How does an antibody grip a small protein whose surface mixes oily patches, exposed backbone and charged side chains? Hydrocarbon gains from being buried, while a polar group that gives up its water needs a partner in return. This site on ThiS, a bacterial sulfur carrier protein, presents both across its helices, loops and strands.

The target sequence is MKLTINGEDREVAGGTVLALLAELGLNPAATVVEHNHEIVERAAYQETALAEGDVLELVRIVGGG

The starting antibody Fv is VH: QVQLVQSGAEVKKPGSSVKVSCKASGGSISDDPISWVRQAPGQGLEWMGWIFLIIEYTNYAQKFQGRVIITADESSNTAYMELNSLKSEDTAVYYCAKLTISNDTIDDFGDFEYTEIWGQGTMVTVSS VL: DIVLTQTPLSLPVSLGDQASISCRSSQSLLYSLGNSYLHWYLQKPGQSPKLLIYKASNRSSGVPDRFSGSGSGTDFTLKISRVEAEDLGVYFCSQGDLYGTTTFGAGTKLELK

Predicted complex (target, then binder):
């Protein structure tokens, strides 16, 4: 599956937002996900399906701790 | 250091339920998956499921679907595994484990380190 | 369901021997970024399992360099270059990405002849 992630095309396994974060090695607790110009809430990560050509912006949260 | 401390051993009758606790210190119970794995005497490891509290999701092994309930309480920093309708074959040591990845950079997709901390185990004996 | 088949189930050794343990997966564990999500654990008698190798070949912190993992896709090997007494116990392979399901192999008991 081909996605645009942070402005770059990538071939990934696909599936859900959660599966993508696992593949990329990103912790959901430290990541903000924008999927096709909408913020995805963490509670929706496991149920938000990705499609060919989707656009994602992934931003690291620098935590207060 | 992150440590996981589990509740003490239990002896149960068939048909009852057990709830094992797993308290984290030195880290949060909510920011990483907390897995539950059991091991019957002389047997291998059997994954039961996990909870990832911050994403509000639990995932159960199909074998345990309908009998296991995995929960967590952020205020007490404690995860729980409840197994219902106990049978003698449920006699096992039950472990919790916390998985942490340590590469949060957006620049290095796929290049992450993997840390895993296990609780000490809780013996659950089911006998008539 | 992904099945992991470990061989051998019992591996008698003398101290100082090289030991080799195989794990075969029923499905490829190779992901598009080149990681194979196969992991190795050691469980010593009376103890919790301890992660030795993650993602096929990466040693966990504090694991001696006499332990090495290799393989990709479906066939994986754990090697111990010179067995020491502290290495005795049961070795498990497991498969799982970070947030999916997990499966364990049946285990390989490393024991003295």
């Amino acid at each position: 599956m081909k996605l645009t992630i942070n402005g770059e095309d990538r071939e990934v396994a696909g599936g859900t937002v959660l599966a993508l974060l696992a593949e990329l090695g990103l912790n959901p607790a430290a990541t903000v996900v924008e999927h096709n110009h909408e913020i995805v809430e963490r509670a929706a990560y496991q149920e938000t399906a990705l499609a060919e050509g989707d656009v994602l912006e992934l931003v690291r949260i620098v935590g207060g701790g | 250091q992150v440590q996981l401390v589990q509740s003490g051993a239990e002896v149960k009758k068939p048909g009852s339920s057990v709830k094992v606790s797993c308290k984290a210190s030195g880290g949060s119970i909510s920011d990483d998956p907390i897995s539950w794995v059991r091991q019957a005497p002389g047997q291998g490891l059997e994954w039961m499921g996990w909870i990832f509290l911050i994403i509000e999701y639990t995932n159960y092994a199909q074998k345990f679907q309908g009998r296991v309930i995995i929960t967590a309480d952020e205020s007490s920093n404690t995860a729980y595994m409840e197994l219902n309708s106990l049978k003698s074959e449920d006699t096992a040591v039950y472990y919790c484990a916390k998985l942490t990845i340590s590469n949060d950079t957006i620049d290095d997709f796929g290049d992450f380190e993997y840390t895993e901390i296990w609780g000490q185990g809780t013996m659950v004996t089911v006998s008539s | 369901d992904i099945v992991l088949t470990q061989t051998p189930l019992s591996l008698p050794v003398s101290l100082g021997d090289q030991a080799s343990i195989s794990c075969r997966s029923s499905q490829s564990l190779l992901y598009s970024l080149g990681n194979s999500y196969l992991h190795w654990y050691l469980q010593k008698p009376g103890q919790s399992p301890k992660l030795l190798i993650y993602k096929a070949s990466n040693r966990s912190s504090g694991v001696p360099d006499r332990f090495s993992g290799s393989g990709s896709g479906t066939d994986f090997t754990l090697k111990i270059s010179r067995v020491e007494a502290e290495d005795l116990g049961v070795y498990f392979c497991s498969q799982g990405d970070l947030y999916g399901t997990t499966t364990f192999g049946a285990g390989t008991k490393l024991e003295l002849k």

Numbering runs sequentially along each chain, not by an antibody scheme. Every structure and binding outcome here is a computed prediction, not a measurement.

The starting design is our first running best. Its heavy-chain CDR-H3 loop lies over the target's Leu24, Gly25 and Leu26, and CDR-H2 reaches Pro28, Arg42 and Gln46. Its light-chain loops meet the target helix around Ala22 and Glu23.

True or false: editing heavy-chain Tyr57 to Phe and light-chain Leu33 to Asn would cost some predicted binding? True, the model has it weakening. In CDR-H2, heavy-chain Phe57 rests on the target's Gln46 just as Tyr did. In CDR-L1, light-chain Asn33 trades packing on the target's Glu23 and Leu24 for a hydrogen bond to the Glu23 backbone, which may be poor payment for lost nonpolar contact.

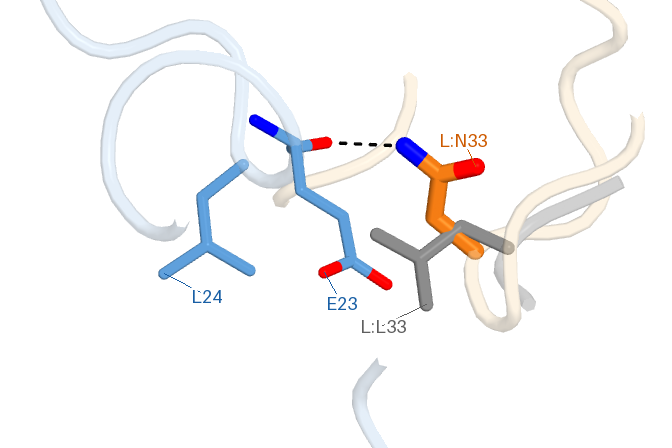
Light-chain Leu33 to Asn beside the target's Glu23 and Leu24, with the old side chain gray, the new one orange and target residues blue. These views use one predicted model apiece and draw its polar contacts as dashes; a bond that most other predictions lack is treated as absent in the text.

How would you rate heavy-chain Glu56 to Trp with heavy-chain Phe112 to Gln: better, worse or equivalent? Much worse, by prediction. Heavy-chain Glu56 lay against the target's Ala43, and heavy-chain Phe112 covered Gly25, where the absence of a side chain lets a flat ring approach the backbone. This candidate has no reliable docking, so we cannot tell whether added bulk or the lost ring matters more.

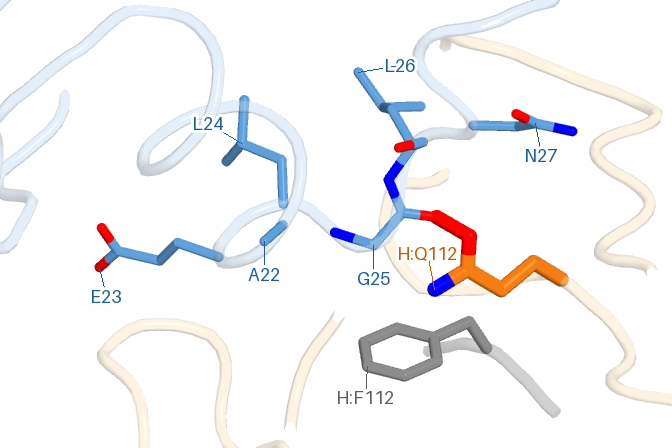
Heavy-chain Phe112 to Gln, with the target's Ala22 through Asn27.

Would the binder bind better or worse after heavy-chain Phe109 to Asn and light-chain Tyr37 to Arg? Worse, the model suggests. Heavy-chain Phe109 sat among the target's Ile5, Arg10, Leu24 and Leu26, and light-chain Tyr37 hydrogen-bonded to the Ala22 backbone. Neither replacement holds a lasting contact. The binder shifts, and heavy-chain Asp32 loses its bond to the target's Asn27. Small, polar Asn seems a poor filler for that largely oily patch.

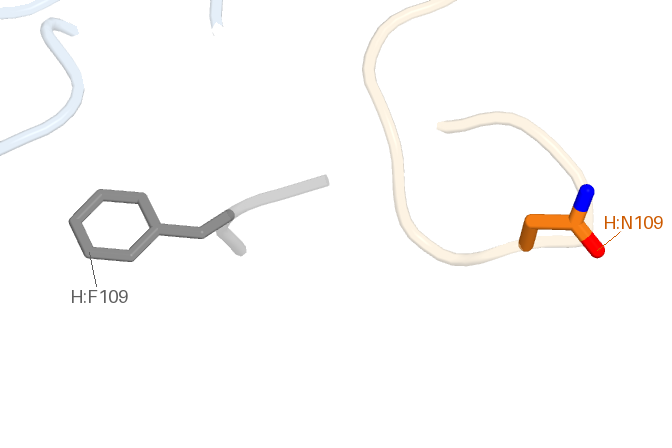
Heavy-chain Phe109 to Asn, with the old binder laid onto the new pose and no target residue near enough to draw.

What do heavy-chain Tyr57 to Leu and heavy-chain Ile106 to Phe do to the thermodynamic favourability of binding? It is predicted to rise, and this candidate becomes the running best. Heavy-chain Leu57 keeps the contact with the target's Gln46. In CDR-H3, heavy-chain Phe106 retains Ile's packing on the target's Leu26, Leu58, Val59 and Arg60 and adds Thr31. Broader burial could help, but so could the smaller residue in CDR-H2.

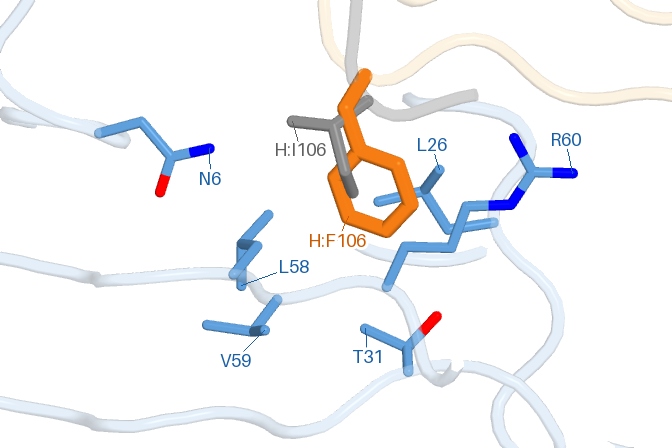
Heavy-chain Ile106 to Phe among the target's Leu26, Thr31, Leu58, Val59 and Arg60.

Do heavy-chain Asn103 to Tyr and heavy-chain Asp104 to Met bring stronger binding than the running best has? No, predicted binding weakens sharply. Asn only grazed the target's Gly25, whereas Tyr packs on Leu26 and Arg60 and bonds to the Asn27 backbone. Met forfeits Asp's salt bridge to the target's Arg60 and finds no steady partner. Meanwhile heavy-chain Phe106 gains a backbone bond to Arg60 but leaves the target's Leu26, Leu58 and Val59, so the new contacts seem to displace useful packing.

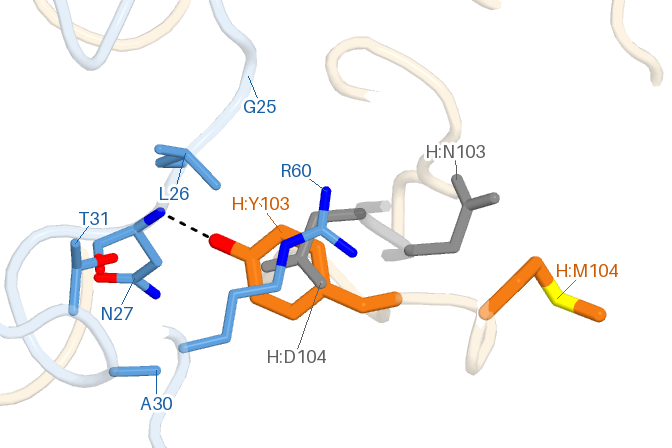
Heavy-chain Asn103 to Tyr and Asp104 to Met near the target's Gly25, Leu26, Asn27 and Arg60.

True or false: heavy-chain Phe106 to Leu with heavy-chain Gly110 to Tyr would sacrifice binding? True, the predicted loss is large. The Phe covered the target's Leu26 and nearby strand, and the Gly made a backbone-to-backbone hydrogen bond with the target's Leu24. No trustworthy pose emerges. Leu is still hydrophobic, so one suspects that a ring cannot fit where glycine brought the backbones together, though the edits are not separated.

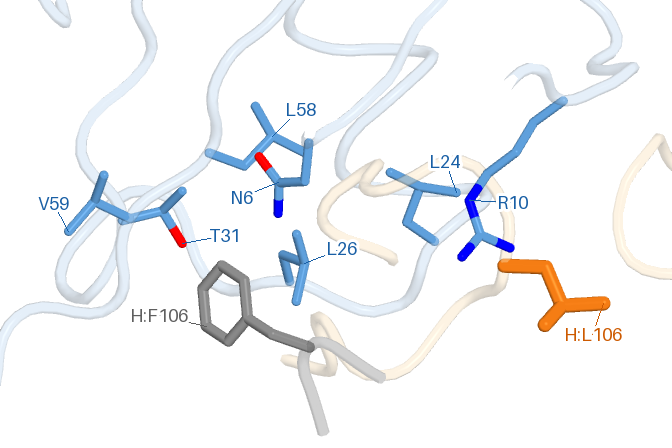
Heavy-chain Phe106 to Leu, laid onto the earlier pose near the target's Leu26, Thr31, Leu58 and Val59.

Is a candidate with heavy-chain Asp31 to Glu, Thr105 to Gln and Phe106 to Trp, plus light-chain Tyr99 to Glu, better, worse or equivalent? Far worse in the model, which cannot settle on a pose. Heavy-chain Asp31 had met the target's Asn27 and Ala29, while heavy-chain Thr105 only brushed Leu26. Trp may crowd the strand that Phe covered. Glu also puts a charge where light-chain Tyr99 packed on the target's nonpolar Leu18, Ala22 and Pro28. Any of these edits could contribute.

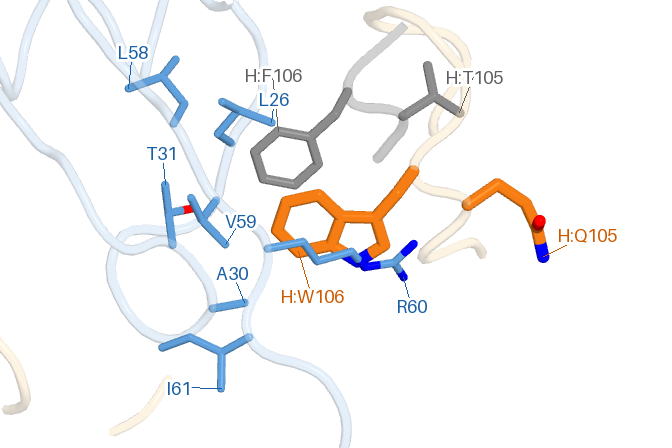
Heavy-chain Phe106 to Trp and Thr105 to Gln, laid onto the earlier pose near the target's Leu26, Leu58 and Arg60.

Would binding be better or worse after heavy-chain Phe109 to Tyr and heavy-chain Gly110 to Pro? Much worse, as predicted, with no dependable pose. Tyr brings a hydroxyl to the patch around the target's Ile5 and Leu24. Pro restricts the loop and lacks an amide hydrogen, so it could disrupt the backbone pairing that Gly made with the target's Leu24.

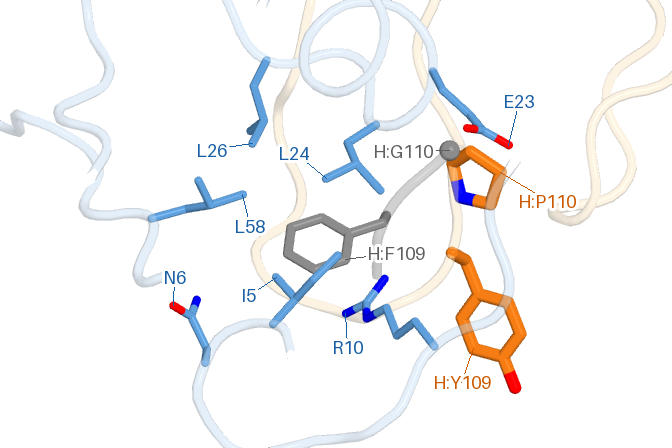
Heavy-chain Phe109 to Tyr and Gly110 to Pro beside the target's Ile5, Arg10, Leu24 and Leu26.

How does the favourability of binding respond to heavy-chain Ile55 to Leu, Leu57 to Phe and Phe109 to Tyr, with light-chain Tyr99 to Leu? It falls steeply in the prediction. Heavy-chain Leu55 keeps the target's Leu18, Pro28 and Arg42, and heavy-chain Phe57 adds Leu18 to its Gln46 contact. But heavy-chain Tyr109 leaves the target's Ile5 while bonding to Asn6, and light-chain Leu99 misses Pro28. Heavy-chain Asp31 and Asp32 both release the target's Asn27. Conservative edits apparently add up to a looser fit.

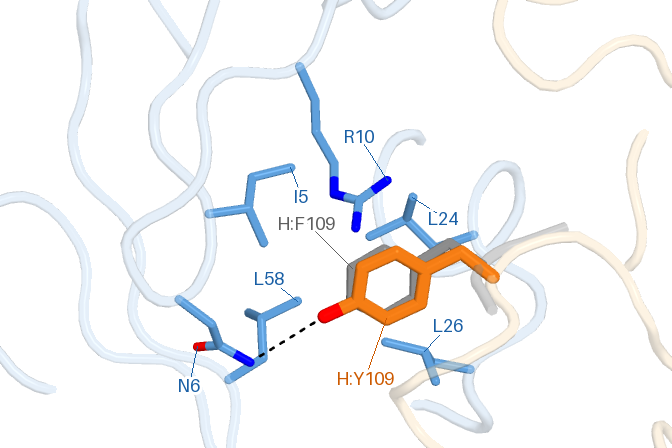
Heavy-chain Phe109 to Tyr among the target's Ile5, Asn6, Arg10, Leu24 and Leu26.

Do heavy-chain Asp104 to Gly, Phe106 to Ile and Glu116 to Asp, with light-chain Tyr31 to Arg, strengthen binding over the running best? Yes, stronger binding is predicted, and all four edits carry forward. Heavy-chain Gly104 gives up the salt bridge to the target's Arg60, and heavy-chain Ile106 packs only on Leu26, though heavy-chain Phe109 now reaches Leu58. Heavy-chain Asp116 stays off the target, and light-chain Arg31, like Tyr, merely skims the target's Glu23. The contacts hardly explain the gain; loop freedom or charge attraction might.

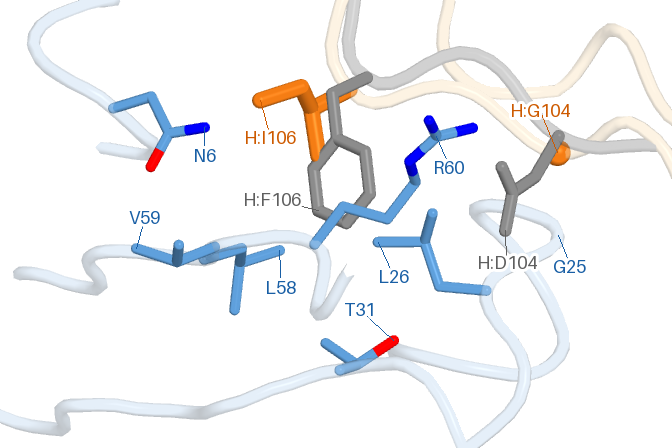
Heavy-chain Phe106 to Ile and Asp104 to Gly near the target's Gly25, Leu26, Leu58 and Arg60.

True or false: heavy-chain Ile101 to Tyr and heavy-chain Phe109 to His would cost binding? True, and the computed cost is large. Heavy-chain Tyr101 keeps Ile's contact with the target's Gly25 and adds packing and a hydrogen bond at Ala22. His bonds to the target's Arg10 but abandons Phe's packing there and on Ile5, Leu24, Leu26 and Leu58. Heavy-chain Gly110 loses its backbone bond too. Again, polar contacts seem unable to replace a buried ring.

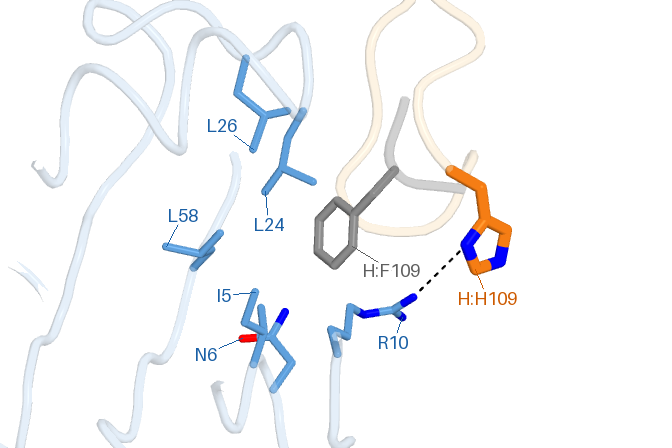
Heavy-chain Phe109 to His among the target's Ile5, Arg10, Leu24, Leu26 and Leu58.

Do heavy-chain Leu57 to His and heavy-chain Phe112 to Arg make a better, worse or equivalent binder? A far worse one, the model says. His adds a hydrogen bond to the target's Gln46, and Arg bonds to the Gly25 backbone but loses Phe's packing on Leu24. Heavy-chain Gly110 also parts from the target's Leu24, and heavy-chain Ile55 from Pro28. Perhaps the ring braces CDR-H3 in a way flexible Arg cannot.

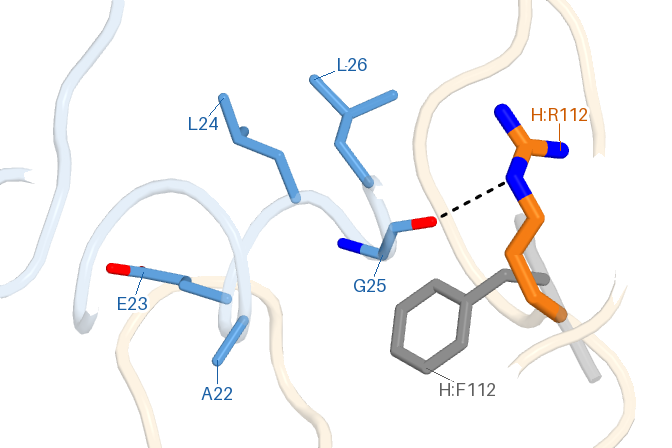
Heavy-chain Phe112 to Arg beside the target's Leu24, Gly25 and Leu26.

Would the binder bind better or worse after heavy-chain Leu57 to Thr alone? Better, by prediction, giving a new running best. Thr packs on the target's Gln46 as Leu did, and heavy-chain Asp31 regains its backbone bond to the target's Asn27. This edit earns the credit itself, although the mechanism is an inference: a compact, partly polar side chain may suit its polar neighbour and let nearby loops settle.

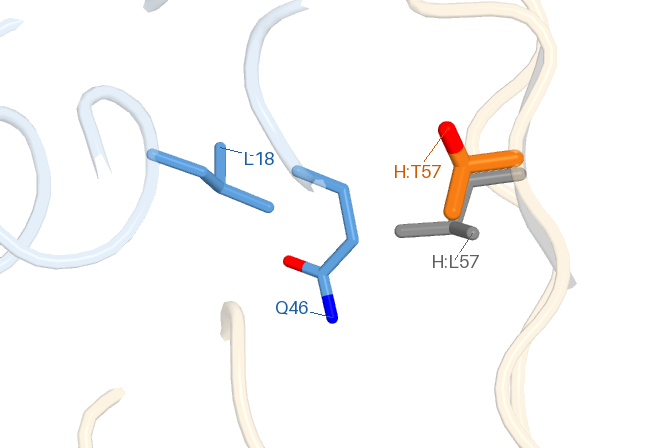
Heavy-chain Leu57 to Thr near the target's Leu18 and Gln46.

What happens to the favourability of binding with heavy-chain Gly104 to Met? It is expected to drop. Both residues make a backbone hydrogen bond to the target's Arg60, so the new side chain adds no contact. Heavy-chain Phe109 loses the target's Leu26 and Leu58, while heavy-chain Ile106 picks up Leu58. Glycine's flexibility plausibly helps the loop seat its ring.

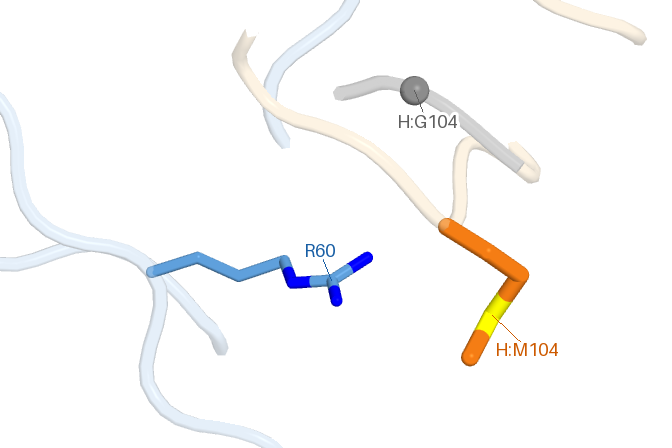
Heavy-chain Gly104 to Met by the target's Arg60, with the old binder laid onto the new pose.

Do heavy-chain Asp31 to Tyr, Asn103 to Tyr and Thr105 to Ser, with light-chain Leu33 to Gly, bring stronger binding? No, modelled binding weakens greatly. Heavy-chain Tyr31 keeps the backbone bond to the target's Asn27 and adds packing on Ala29. Heavy-chain position 103 remains out of contact and 105 remains marginal. The clearest loss is light-chain Leu33's cover over the target's Glu23 and Leu24, which makes that edit the leading suspect.

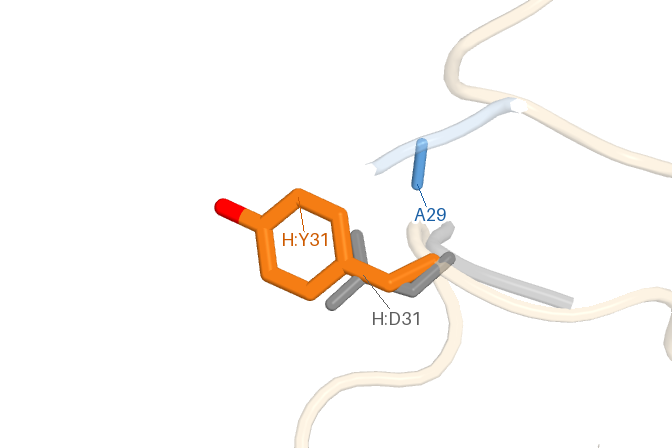
Heavy-chain Asp31 to Tyr beside the target's Ala29.

True or false: light-chain Leu33 to Lys and light-chain Tyr37 to Val would forfeit binding? True, a great deal of it in the model. You might expect Lys to pair with the target's Glu23, but it makes no stable contact, and Leu's packing on Glu23 and Leu24 disappears. Val loses Tyr's faint touch on the target's Ala22 and Glu23, and light-chain Ser32 leaves Val12. CDR-L1 seems to need its hydrophobic foothold.

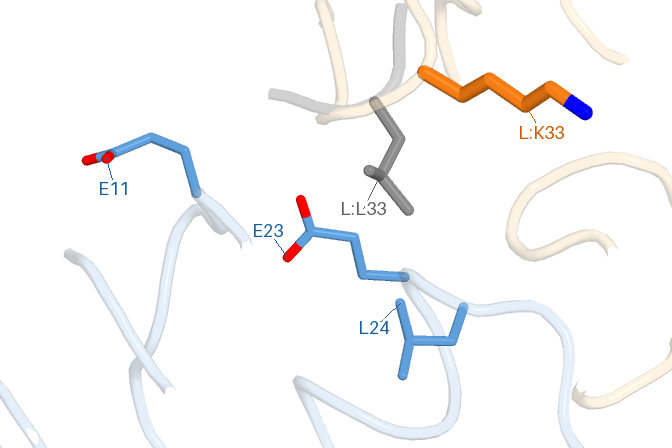
Light-chain Leu33 to Lys near the target's Glu11, Glu23 and Leu24.

How do heavy-chain Ile106 to Asp and heavy-chain Phe109 to Trp rate: better, worse or equivalent? Worse, as computed. Asp exchanges packing on the target's Leu26 for a salt bridge with Arg60. Trp keeps the target's Ile5, Arg10 and Leu24 and adds Asn6, but misses Leu26 and Leu58. Neither residue now covers Leu26, and the charge pair apparently fails to compensate.

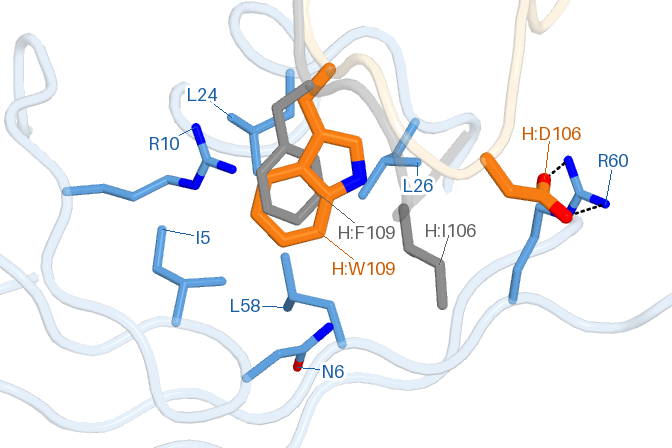
Heavy-chain Phe109 to Trp and Ile106 to Asp near the target's Ile5, Leu26, Leu58 and Arg60.

The best design overall is therefore the candidate that introduced heavy-chain Thr57. It differs from the start by heavy-chain Tyr57 to Thr, Asp104 to Gly and Glu116 to Asp, and light-chain Tyr31 to Arg. Its predicted binding is far better than the starting design's, and its interface is modelled with confidence.

Its sequence is VH: QVQLVQSGAEVKKPGSSVKVSCKASGGSISDDPISWVRQAPGQGLEWMGWIFLIIETTNYAQKFQGRVIITADESSNTAYMELNSLKSEDTAVYYCAKLTISNGTIDDFGDFEYTDIWGQGTMVTVSS VL: DIVLTQTPLSLPVSLGDQASISCRSSQSLLRSLGNSYLHWYLQKPGQSPKLLIYKASNRSSGVPDRFSGSGSGTDFTLKISRVEAEDLGVYFCSQGDLYGTTTFGAGTKLELK

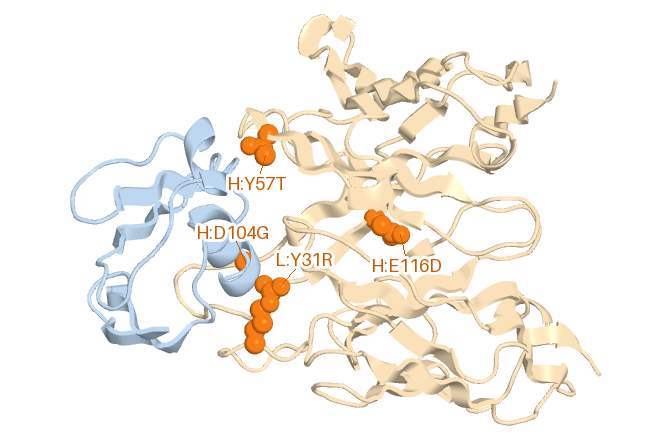
The final complex, with the target pale blue, the binder pale orange and side chains that differ from the start as orange spheres.

So what does this target want? The predictions favor nonpolar cover around its Leu24 and Leu26: Phe at heavy-chain 109 and 112, a hydrophobic residue at heavy-chain 106, and Leu at light-chain 33. Light-chain Tyr99 and heavy-chain Ile55 extend that cover to the target's Leu18 and Pro28, and heavy-chain Asp31 and Asp32 hydrogen-bond to its Asn27. The predictions also favor glycine at heavy-chain 104 and 110, where the backbone does the bonding, and compact Thr at heavy-chain 57.

They disfavor crowding those glycine positions and trading hydrophobic packing for a hydrogen bond or salt bridge. Only Thr57 over Leu and Gly104 over Met in the heavy chain rest on single edits; the other preferences are inferred from contacts and grouped edits.